The target is an HTH arsR-type domain-containing protein from Cyanobacteriota, and the sequence used here may be one domain of it. Proteins of the ArsR family are typically bacterial repressors that bind DNA through a winged helix-turn-helix fold.

Target sequence: MDVLAEYFKVFSEPNRLAVLDALRDGPLNVTAVVEHTGLSQALVSKHLKLLTIAGVVQRRPQGSLVFYEVSDRAVFRLITQAEKLLLATRRQQLDALAASL

The binder is an antibody Fv, a VH and a VL domain, and it sits over a loop running from Asp25 to Asn29 on the target. Around that loop lie helix residues, including Arg24, Ala32, Glu35, Arg73, Arg77 and Glu83, and a strand patch of Arg60, Gln62, Leu65 and Phe67. The site is therefore mixed: a small greasy area beside a dense scatter of positive and negative charges.

Starting design, VH then VL: VH: EVQLQESGPSLVKPSQTLSLTCSVTGDSVINNSWSWIRKFPGNKLEYMGYIDYEGKTYYHPSLKSRISITRDTSKNQYYLQLNSVTTEDTATYYCARNGFKYWGQGTSVTVSS VL: DIVLTQSPATLSVTPGDSVSLSCRASQSVEGDLHWYQQKSHESPRLLIKYAFRLVSGIPSRFSGSGSGTDFTLSINSVETEDFGMYFCQQRYSLPYTFGGGTKLEIK

Here is the predicted structure of the unmutated complex.
């Protein structure tokens, strides 16, 4: 349980989720992730490092630049499933409210 | 802020080479992957290929013998070259950045005698 | 190549109507299905990415759903600026492919 909980903490920060989402369409360097997310370079670099330590992304050196790539696209299926569960819960709550009016 | 603009001839004769330029502002071509897409008469869209951040290319299998995508990082441009064109290559050509939020306005190319 | 089949080919509606556009893939594209609007003389405009994610700046009356092979674009209360062509695209496997489009036109 503790190991699984630590893994889920990787995804519990909204800026880190935004950084991860920016990489969904393929590898990007820090400059491109900054442009995609609108976050500061310092914040983007921090979250890329945390994602790399967690094994969710990996570094790809290319000349003087470093690109980051998602290690396994299955991470996006996990996030999508969580989003579907959240939406289903919200619809059920809205339907219950509408029925009580 | 990110803008793409296609340029090149609007009329090309059969058997000639079609050459198009995409000029990029607000981003650098080395930071992303860049694509060419075309739209035929009748609203059929075809993905033609890309050049990635490493300079590697992908080409649609039906075009592989005739297509070349290159870039010039000093001019912040990337290029489409399509050899041995026929009237079947008449289309509007678009450049687009990976993620496909940013597109050029499109350039209409007619292949005709 | 993954074939995307859009239906209906043409959809005639009155402003204020709510509509749904269908896209079916010949094999699973998981969630890697995207929706575009294209008006006359304009480039494609990305509306929905990854089946259901609304792109920043796109009105909330647009929404997407589906996974695997069956996908839907919904427009709640169509506005006059919504008339035009709608295309789906898969980016699950190369070559990326587009659907044949649905024309949304005024009744």
């Amino acid at each position: 349980m503790d190991v699984l909980a630590e893994y889920f903490k990787v995804f519990s920060e909204p800026n880190r989720l935004a950084v991860l989402d920016a990489l969904r369409d393929g590898p990007l360097n820090v400059t491109a992730v900054v442009e995609h997310t609108g976050l500061s370079q310092a914040l983007v670099s921090k979250h890329l490092k945390l994602l790399t330590i967690a094994g969710v992304v990996q570094r790809r050196p290319q000349g003087s630049l470093v690109f980051y790539e998602v290690s396994d696209r299955a991470v996006f299926r996990l996030i999508t499933q969580a989003e579907k569960l959240l939406l289903a819960t919200r619809r059920q709550q809205l339907d219950a409210l509408a029925a009580s009016l | 802020e990110v803008q793409l603009q296609e340029s090149g001839p609007s009329l090309v004769k059969p058997s000639q080479t079609l050459s198009l330029t995409c000029s990029v502002t607000g981003d650098s071509v080395i930071n992303n992957s860049w694509s060419w897409i075309r739209k035929f008469p009748g609203n059929k869209l075809e993905y033609m290929g890309y050049i990635d951040y490493e300079g590697k290319t992908y080409y649609h299998p039906s075009l592989k013998s005739r297509i070349s995508i290159t870039r010039d990082t000093s001019k912040n441009q990337y290029y489409l070259q399509l050899n041995s064109v026929t009237t079947e290559d008449t289309a509007t050509y678009y450049c687009a950045r990976n993620g496909f939020k940013y597109w050029g306005q499109g350039t209409s190319v007619t292949v005709s005698s | 190549d993954i074939v995307l089949t859009q239906s209906p080919a043409t959809l005639s509606v009155t402003p204020g109507d709510s509509v749904s556009l269908s896209c079916r893939a010949s094999q699973s594209v998981e969630g890697d299905l995207h929706w575009y609007q294209q008006k006359s003389h304009e480039s494609p405009r990305l509306l929905i990415k990854y089946a259901f994610r609304l792109v920043s700046g796109i009105p909330s009356r647009f929404s997407g759903s589906g996974s695997g092979t069956d996908f839907t674009l919904s427009i709640n209360s169509v506005e006059t600026e919504d008339f035009g062509m709608y295309f789906c695209q898969q980016r699950y496997s190369l070559p990326y492919t587009f659907g044949g489009g649905t024309k949304l036109e005024i009744k």

Residues are numbered sequentially along each chain. The structures and the effects described here are all computed, not measured; they are plausible but unverified.

In the starting model, VH covers the loop and the strands, with Tyr53 against target Pro27, Gln62 and Phe67. VL supplies mostly charged contacts. Each variant below was built on the best design so far.

The first variant was VH p.Gly99Ser + VL p.Glu30Asp. VH Gly99, in CDR-H3, only grazed target Asp25, while VL Glu30, in CDR-L1, formed a salt bridge with target Arg77. The pair is predicted to diminish binding, so the starting design stayed the best so far. In the model, Ser99 sits more closely against Asp25 and Asp30 keeps the salt bridge with Arg77. These contacts don't explain the loss, and the pair can't say which change caused it.

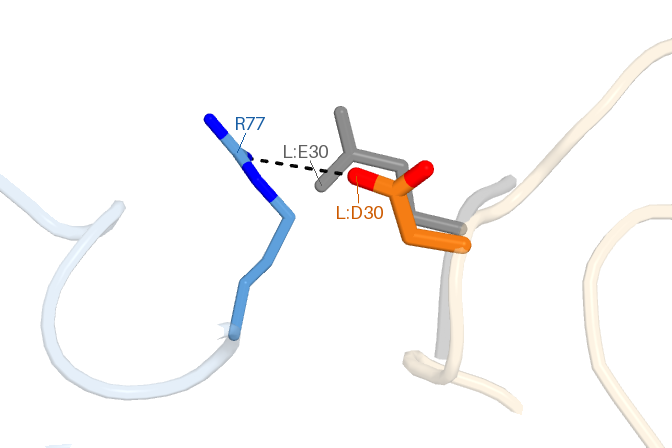
VL p.Glu30Asp in close-up, with the old side chain in gray, the new one in orange and target Arg77 in blue. Dashes in these pictures mark polar contacts in a single prediction; the text follows the consensus of the predictions, so the two can differ.

Next came VH p.Tyr53Ile + VL p.Arg91Ser. VH Tyr53, in CDR-H2, lay against target Pro27, Gln62 and Phe67; VL Arg91, in CDR-L3, made a salt bridge with target Asp25. The modelled interaction gets much weaker, and the starting design was kept. The model could not place the variant reliably, so there are no new contacts to read. One change removes an aromatic ring and the other a positive charge, and either loss could plausibly matter.

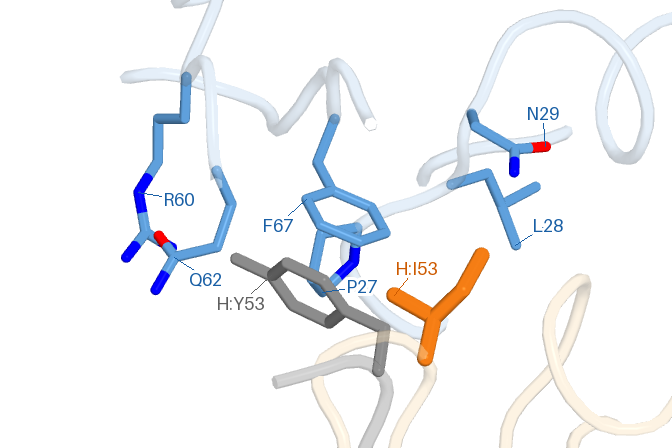
VH p.Tyr53Ile in close-up, with target residues Pro27, Leu28, Asn29, Arg60, Gln62 and Phe67.

The variant after that was VH p.Asn98Tyr + VL p.Arg53Met. The side chain of VH Asn98, in CDR-H3, hydrogen-bonded to the backbone of target Asp25 and rested on that residue. VL Arg53, in CDR-L2, formed salt bridges with target Asp21 and Glu83, though it also sat near the like-charged Arg24. The variant is expected to be a far weaker binder, and it was not carried forward. Again the model gave no trustworthy arrangement. Tyrosine is much bulkier than asparagine and methionine has no charge, so both changes are suspects.

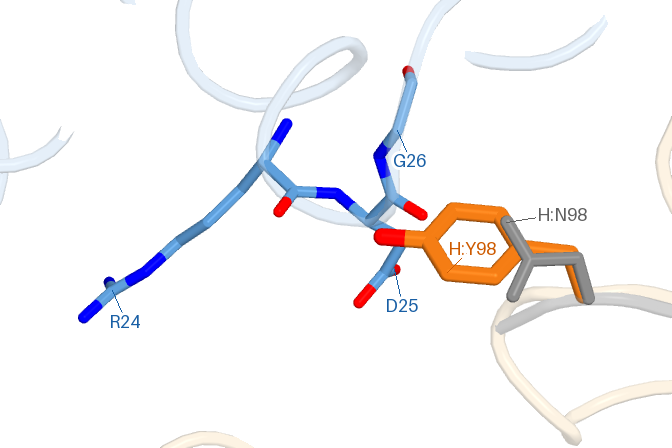
VH p.Asn98Tyr in close-up, the variant laid onto the earlier design's pose, with target Arg24, Asp25 and Gly26.

Then VH p.Asn98Gln + VL p.Glu30Asp was tried. As before, Asn98 held the backbone of target Asp25, and Glu30 paired with target Arg77. This variant is predicted to boost binding and became the best design so far. Gln98 now hydrogen-bonds to the backbone of both Asp25 and Gly26 and rests on both, while Asp30 keeps its salt bridge and also lies against Arg77. Elsewhere, VH Asn32 gains a hydrogen bond to target His36, VH Arg97 a contact with His36, and VL Lys49 a salt bridge with target Asp21. Glutamine's longer side chain probably helps it span more of the loop, but the two changes were not separated.

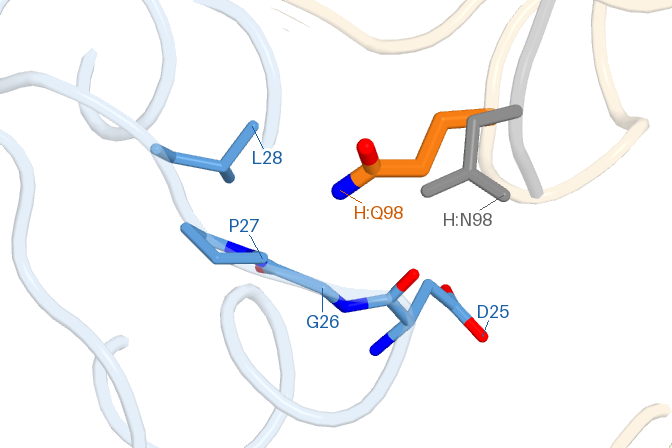
VH p.Asn98Gln in close-up, with target Asp25, Gly26, Pro27 and Leu28.

On that design, VH p.Asn32Asp + VH p.Arg97Lys was modelled. Asn32, in CDR-H1, hydrogen-bonded to target His36. Arg97, in CDR-H3, made a salt bridge with target Glu35 as well as a hydrogen bond and a packing contact with His36. The modelled interface deteriorates badly, so the best design was unchanged. No reliable contacts came out of the model. An aspartate here would bring negative charge towards Glu35, a likely source of repulsion, but the share owed to the lysine is unknown.

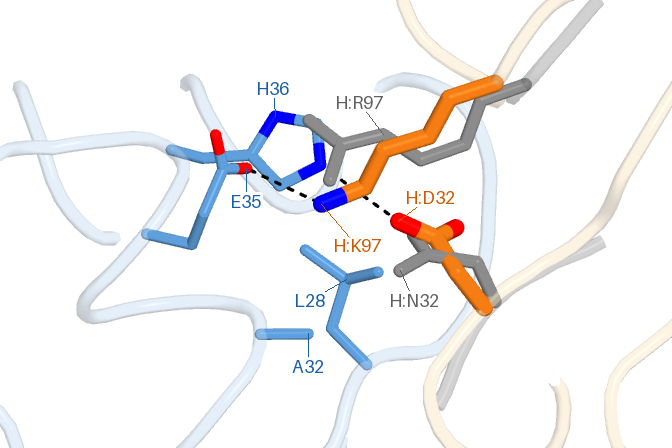
VH p.Asn32Asp and p.Arg97Lys in close-up, with target Leu28, Ala32, Glu35 and His36.

VH p.Asn31Ser + VH p.Glu54Ala followed. Asn31, in CDR-H1, hydrogen-bonded to target Asn29, and Glu54, in CDR-H2, lay against target Gln62. Together the changes are predicted to be harmless, with no real difference, and the best design stayed in place. Ser31 keeps only faint contacts with Leu28, Asn29, Leu65 and Phe67, whereas Ala54 still touches Gln62. The contacts to His36 from VH Asn32 and Arg97 disappear. An even result from two changes may hide a gain and a loss that cancel.

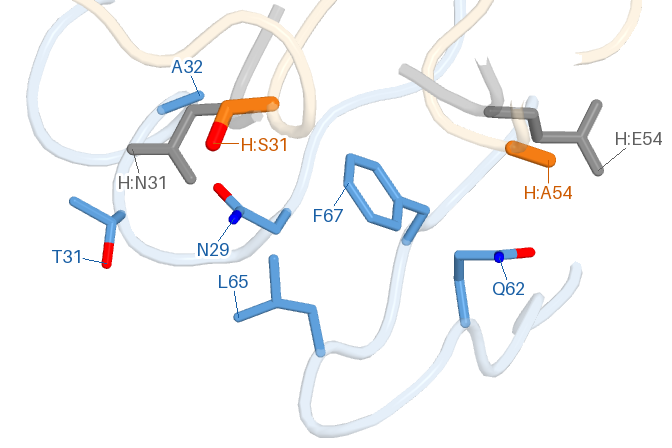
VH p.Asn31Ser and p.Glu54Ala in close-up, with target Asn29, Thr31, Ala32, Gln62, Leu65 and Phe67.

VH p.Tyr53Arg changed a single residue, the tyrosine resting on target Pro27, Gln62 and Phe67. It is predicted to be severely harmful, and the best design stood. The model offered no dependable placement for Arg53. Like the isoleucine tried earlier, arginine lacks an aromatic ring, which may be what this partly greasy patch needs.

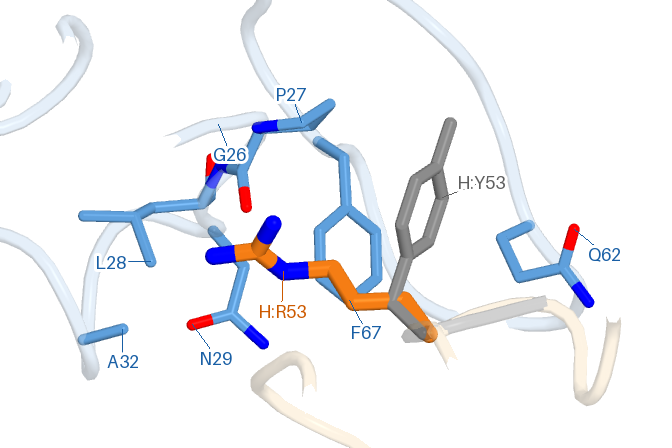
VH p.Tyr53Arg in close-up, the variant laid onto the earlier design's pose, with target Gly26, Pro27, Leu28, Asn29, Ala32, Gln62 and Phe67.

VL p.Lys49Ile + VL p.Tyr50Thr took the changes to the light chain. Framework residue Lys49 made a salt bridge with target Asp21; Tyr50, in CDR-L2, lay against target Arg24 and Asp25 and hydrogen-bonded to Asp25. The variant is expected to be a weaker binder and was set aside. Ile49 merely brushes Asp21, and Thr50 touches only Arg24. A lost charge and a smaller side chain both fit the result, and the pair leaves them tangled.

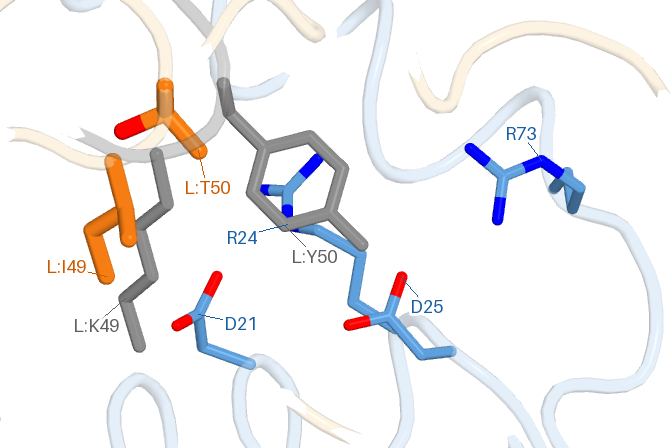
VL p.Lys49Ile and p.Tyr50Thr in close-up, with target Asp21, Arg24, Asp25 and Arg73.

VL p.Asp32Ser altered a CDR-L1 residue that formed a salt bridge with target Arg73. The modelled interaction gets weaker, leaving the best design as it was. Ser32 has no lasting contact with the target. Serine is uncharged, so the loss of the ionic pair is the likely reason.

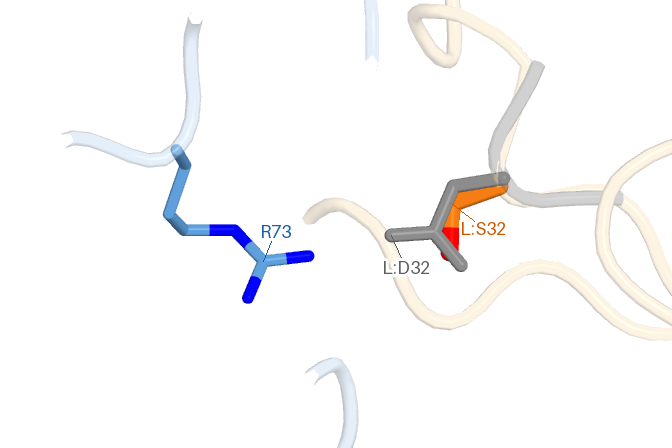
VL p.Asp32Ser in close-up, with target Arg73.

VH p.Asn31Tyr + VL p.Asp30Tyr put a tyrosine on each chain. VH Asn31 hydrogen-bonded to target Asn29, while VL Asp30 made a salt bridge with target Arg77 and rested on it. The modelled interface deteriorates sharply, and neither change was kept. The new side chains have no reliable modelled position. Extra bulk at both sites and a lost negative charge at VL 30 are possible causes that this variant cannot rank.

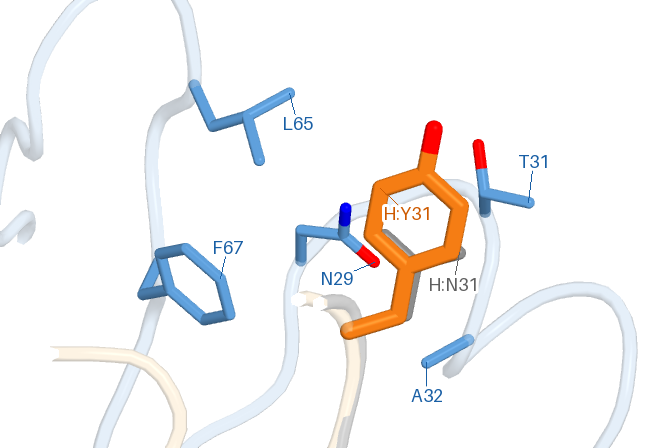
VH p.Asn31Tyr in close-up, with target Asn29, Thr31, Ala32, Leu65 and Phe67.

VH p.Glu54Ala was then modelled alone. Glu54 lay against target Gln62. The change is predicted to be helpful, and the variant became the best design so far. Ala54 still touches Gln62, even though the contacts to His36 from VH Asn32 and Arg97 vanish again. Glu54 had no positive partner in the model, so its charge may have brought a cost without a return. Set beside the earlier pair, this also suggests that p.Asn31Ser was the costly half.

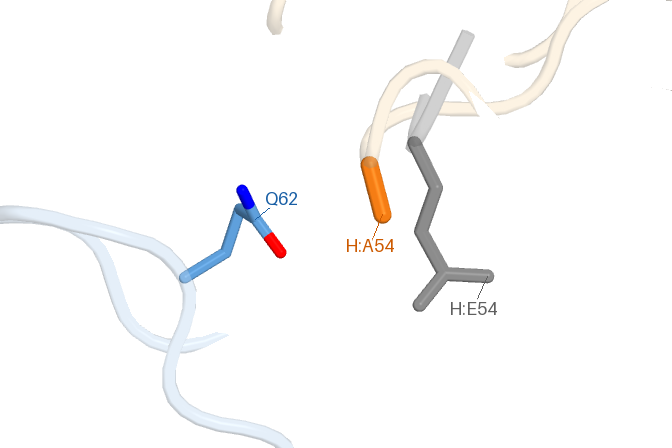
VH p.Glu54Ala in close-up, with target Gln62.

VH p.Asn32Arg came next. With its bond to His36 gone, Asn32 made only slight contact with target Leu28 and Ala32. The variant is expected to be a stronger binder, and it took over as the best design so far. Arg32 lies against Leu28 and Ala32 and forms a salt bridge with Glu35. VH Gln98 also gains a hydrogen bond to the backbone of Pro27, though VL Arg53 loses its salt bridge with Asp21. A long, positive side chain facing a glutamate is the probable reason.

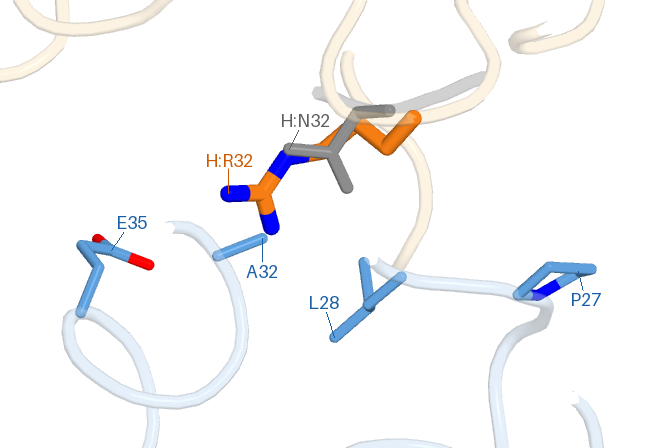
VH p.Asn32Arg in close-up, with target Pro27, Leu28, Ala32 and Glu35.

VH p.Ile30Val + VH p.Arg32Lys modified two CDR-H1 residues. Ile30 rested on target Leu65; Arg32 touched Leu28 and Ala32 and paired with Glu35. Together they are predicted to diminish binding, so the best design held. Val30 makes only light contact with Leu65 and Phe67, and Lys32 keeps Leu28 but not the salt bridge. VH Arg97 loses its own bridge to Glu35 too, while VL Arg53 regains Asp21. The weakened pairing with Glu35 is a likely factor, though the smaller Val30 may contribute.

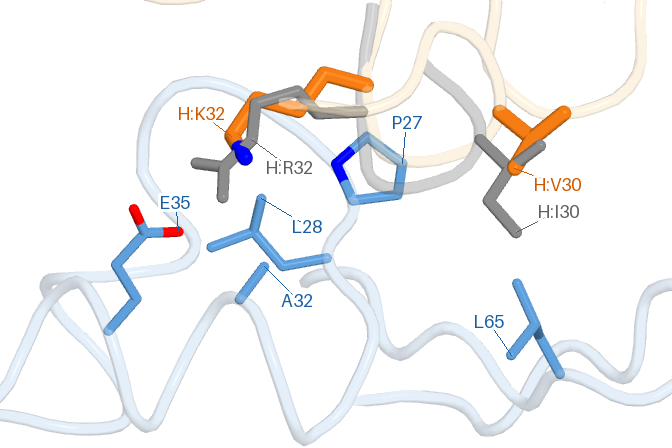
VH p.Ile30Val and p.Arg32Lys in close-up, with target Pro27, Leu28, Ala32, Glu35 and Leu65.

VH p.Ala54Gln replaced the small residue beside target Gln62. The modelled interaction is essentially unchanged, and the best design was retained. Gln54 still touches Gln62 and adds a hydrogen bond to it. That bond brings no visible gain in the prediction, perhaps because ordering a longer, flexible side chain offsets it.

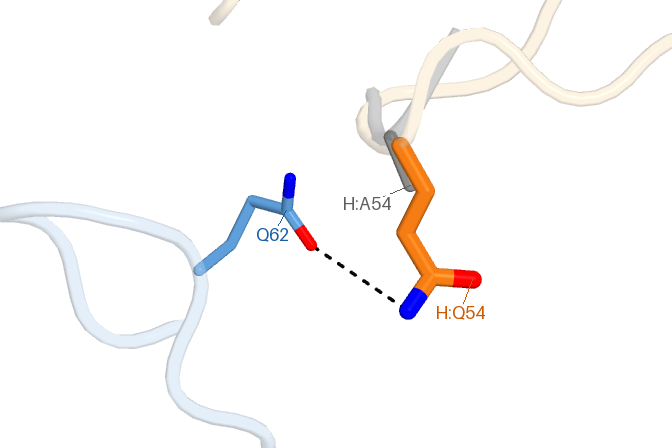
VH p.Ala54Gln in close-up, with target Gln62.

VL p.Asp32Ser was tried again, now on the improved design, where Asp32 still paired with target Arg73. This time it is predicted to be harmless, about even with its parent, and the parent was kept. Ser32 again lacks a steady contact, but VL Tyr92 now rests on Arg73 and hydrogen-bonds to it through its own backbone. That replacement may compensate for the missing charge pair.

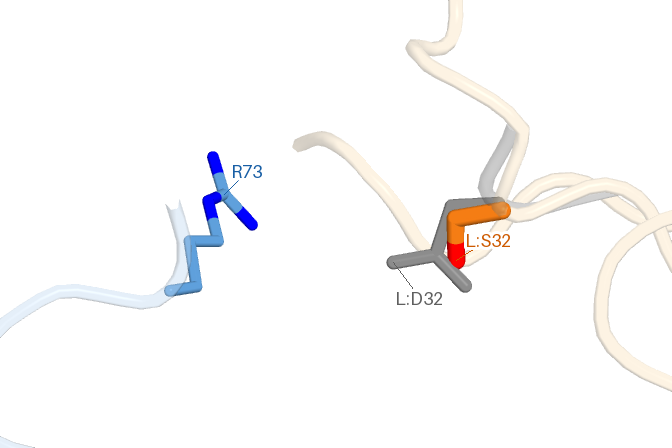
VL p.Asp32Ser in close-up, with target Arg73.

The best design overall is therefore the one that gained VH p.Asn32Arg. It carries VH p.Asn32Arg + p.Glu54Ala + p.Asn98Gln and VL p.Glu30Asp, and it is predicted to bind far better than the starting design.

Final design, VH then VL: VH: EVQLQESGPSLVKPSQTLSLTCSVTGDSVINRSWSWIRKFPGNKLEYMGYIDYAGKTYYHPSLKSRISITRDTSKNQYYLQLNSVTTEDTATYYCARQGFKYWGQGTSVTVSS VL: DIVLTQSPATLSVTPGDSVSLSCRASQSVDGDLHWYQQKSHESPRLLIKYAFRLVSGIPSRFSGSGSGTDFTLSINSVETEDFGMYFCQQRYSLPYTFGGGTKLEIK

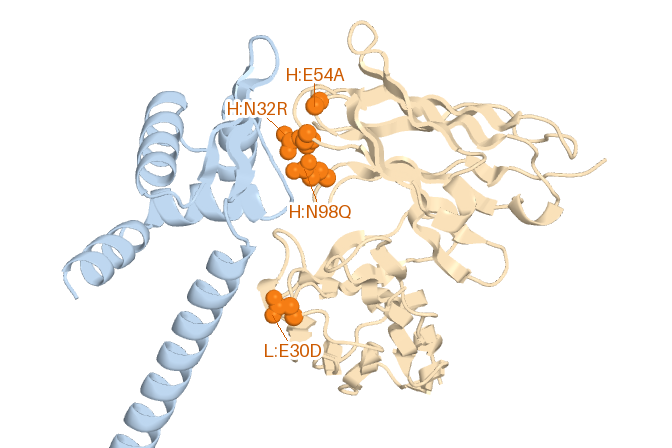
The whole final complex, with the target in pale blue, the binder in pale orange and the side chains that differ from the start as orange spheres.

What does this target want from a binder? The predictions most clearly favor an aromatic residue at VH 53, over Pro27, Gln62 and Phe67: arginine alone was severely harmful there, and isoleucine failed as part of a pair. VH 32 favors a long, positive side chain facing Glu35. Arginine helped on its own, while lysine and aspartate each appeared in losing pairs. VH 54 favors a neutral residue, with alanine and glutamine about equal and glutamate worse than alanine.

At VH 98, a mid-sized polar side chain that can reach the loop backbone looks suitable. Glutamine was in a winning pair and tyrosine in a losing one, so this lesson is less certain. VH Asn31 seems worth keeping. On the light chain, an acid at position 30 suits Arg77, with aspartate acceptable in the final design. An acid at position 32 suits Arg73, but its value depends on the surrounding design. VH Arg97 and VL Lys49, Tyr50, Arg53 and Arg91 make sensible contacts, yet they were changed only alongside other residues, so their individual worth remains open.

The predictions advise against losing the ring at VH 53 and, less certainly, against placing negative charge near Glu35. They also warn against counting on every added hydrogen bond: the one gained by glutamine at VH 54 brought no predicted improvement in binding.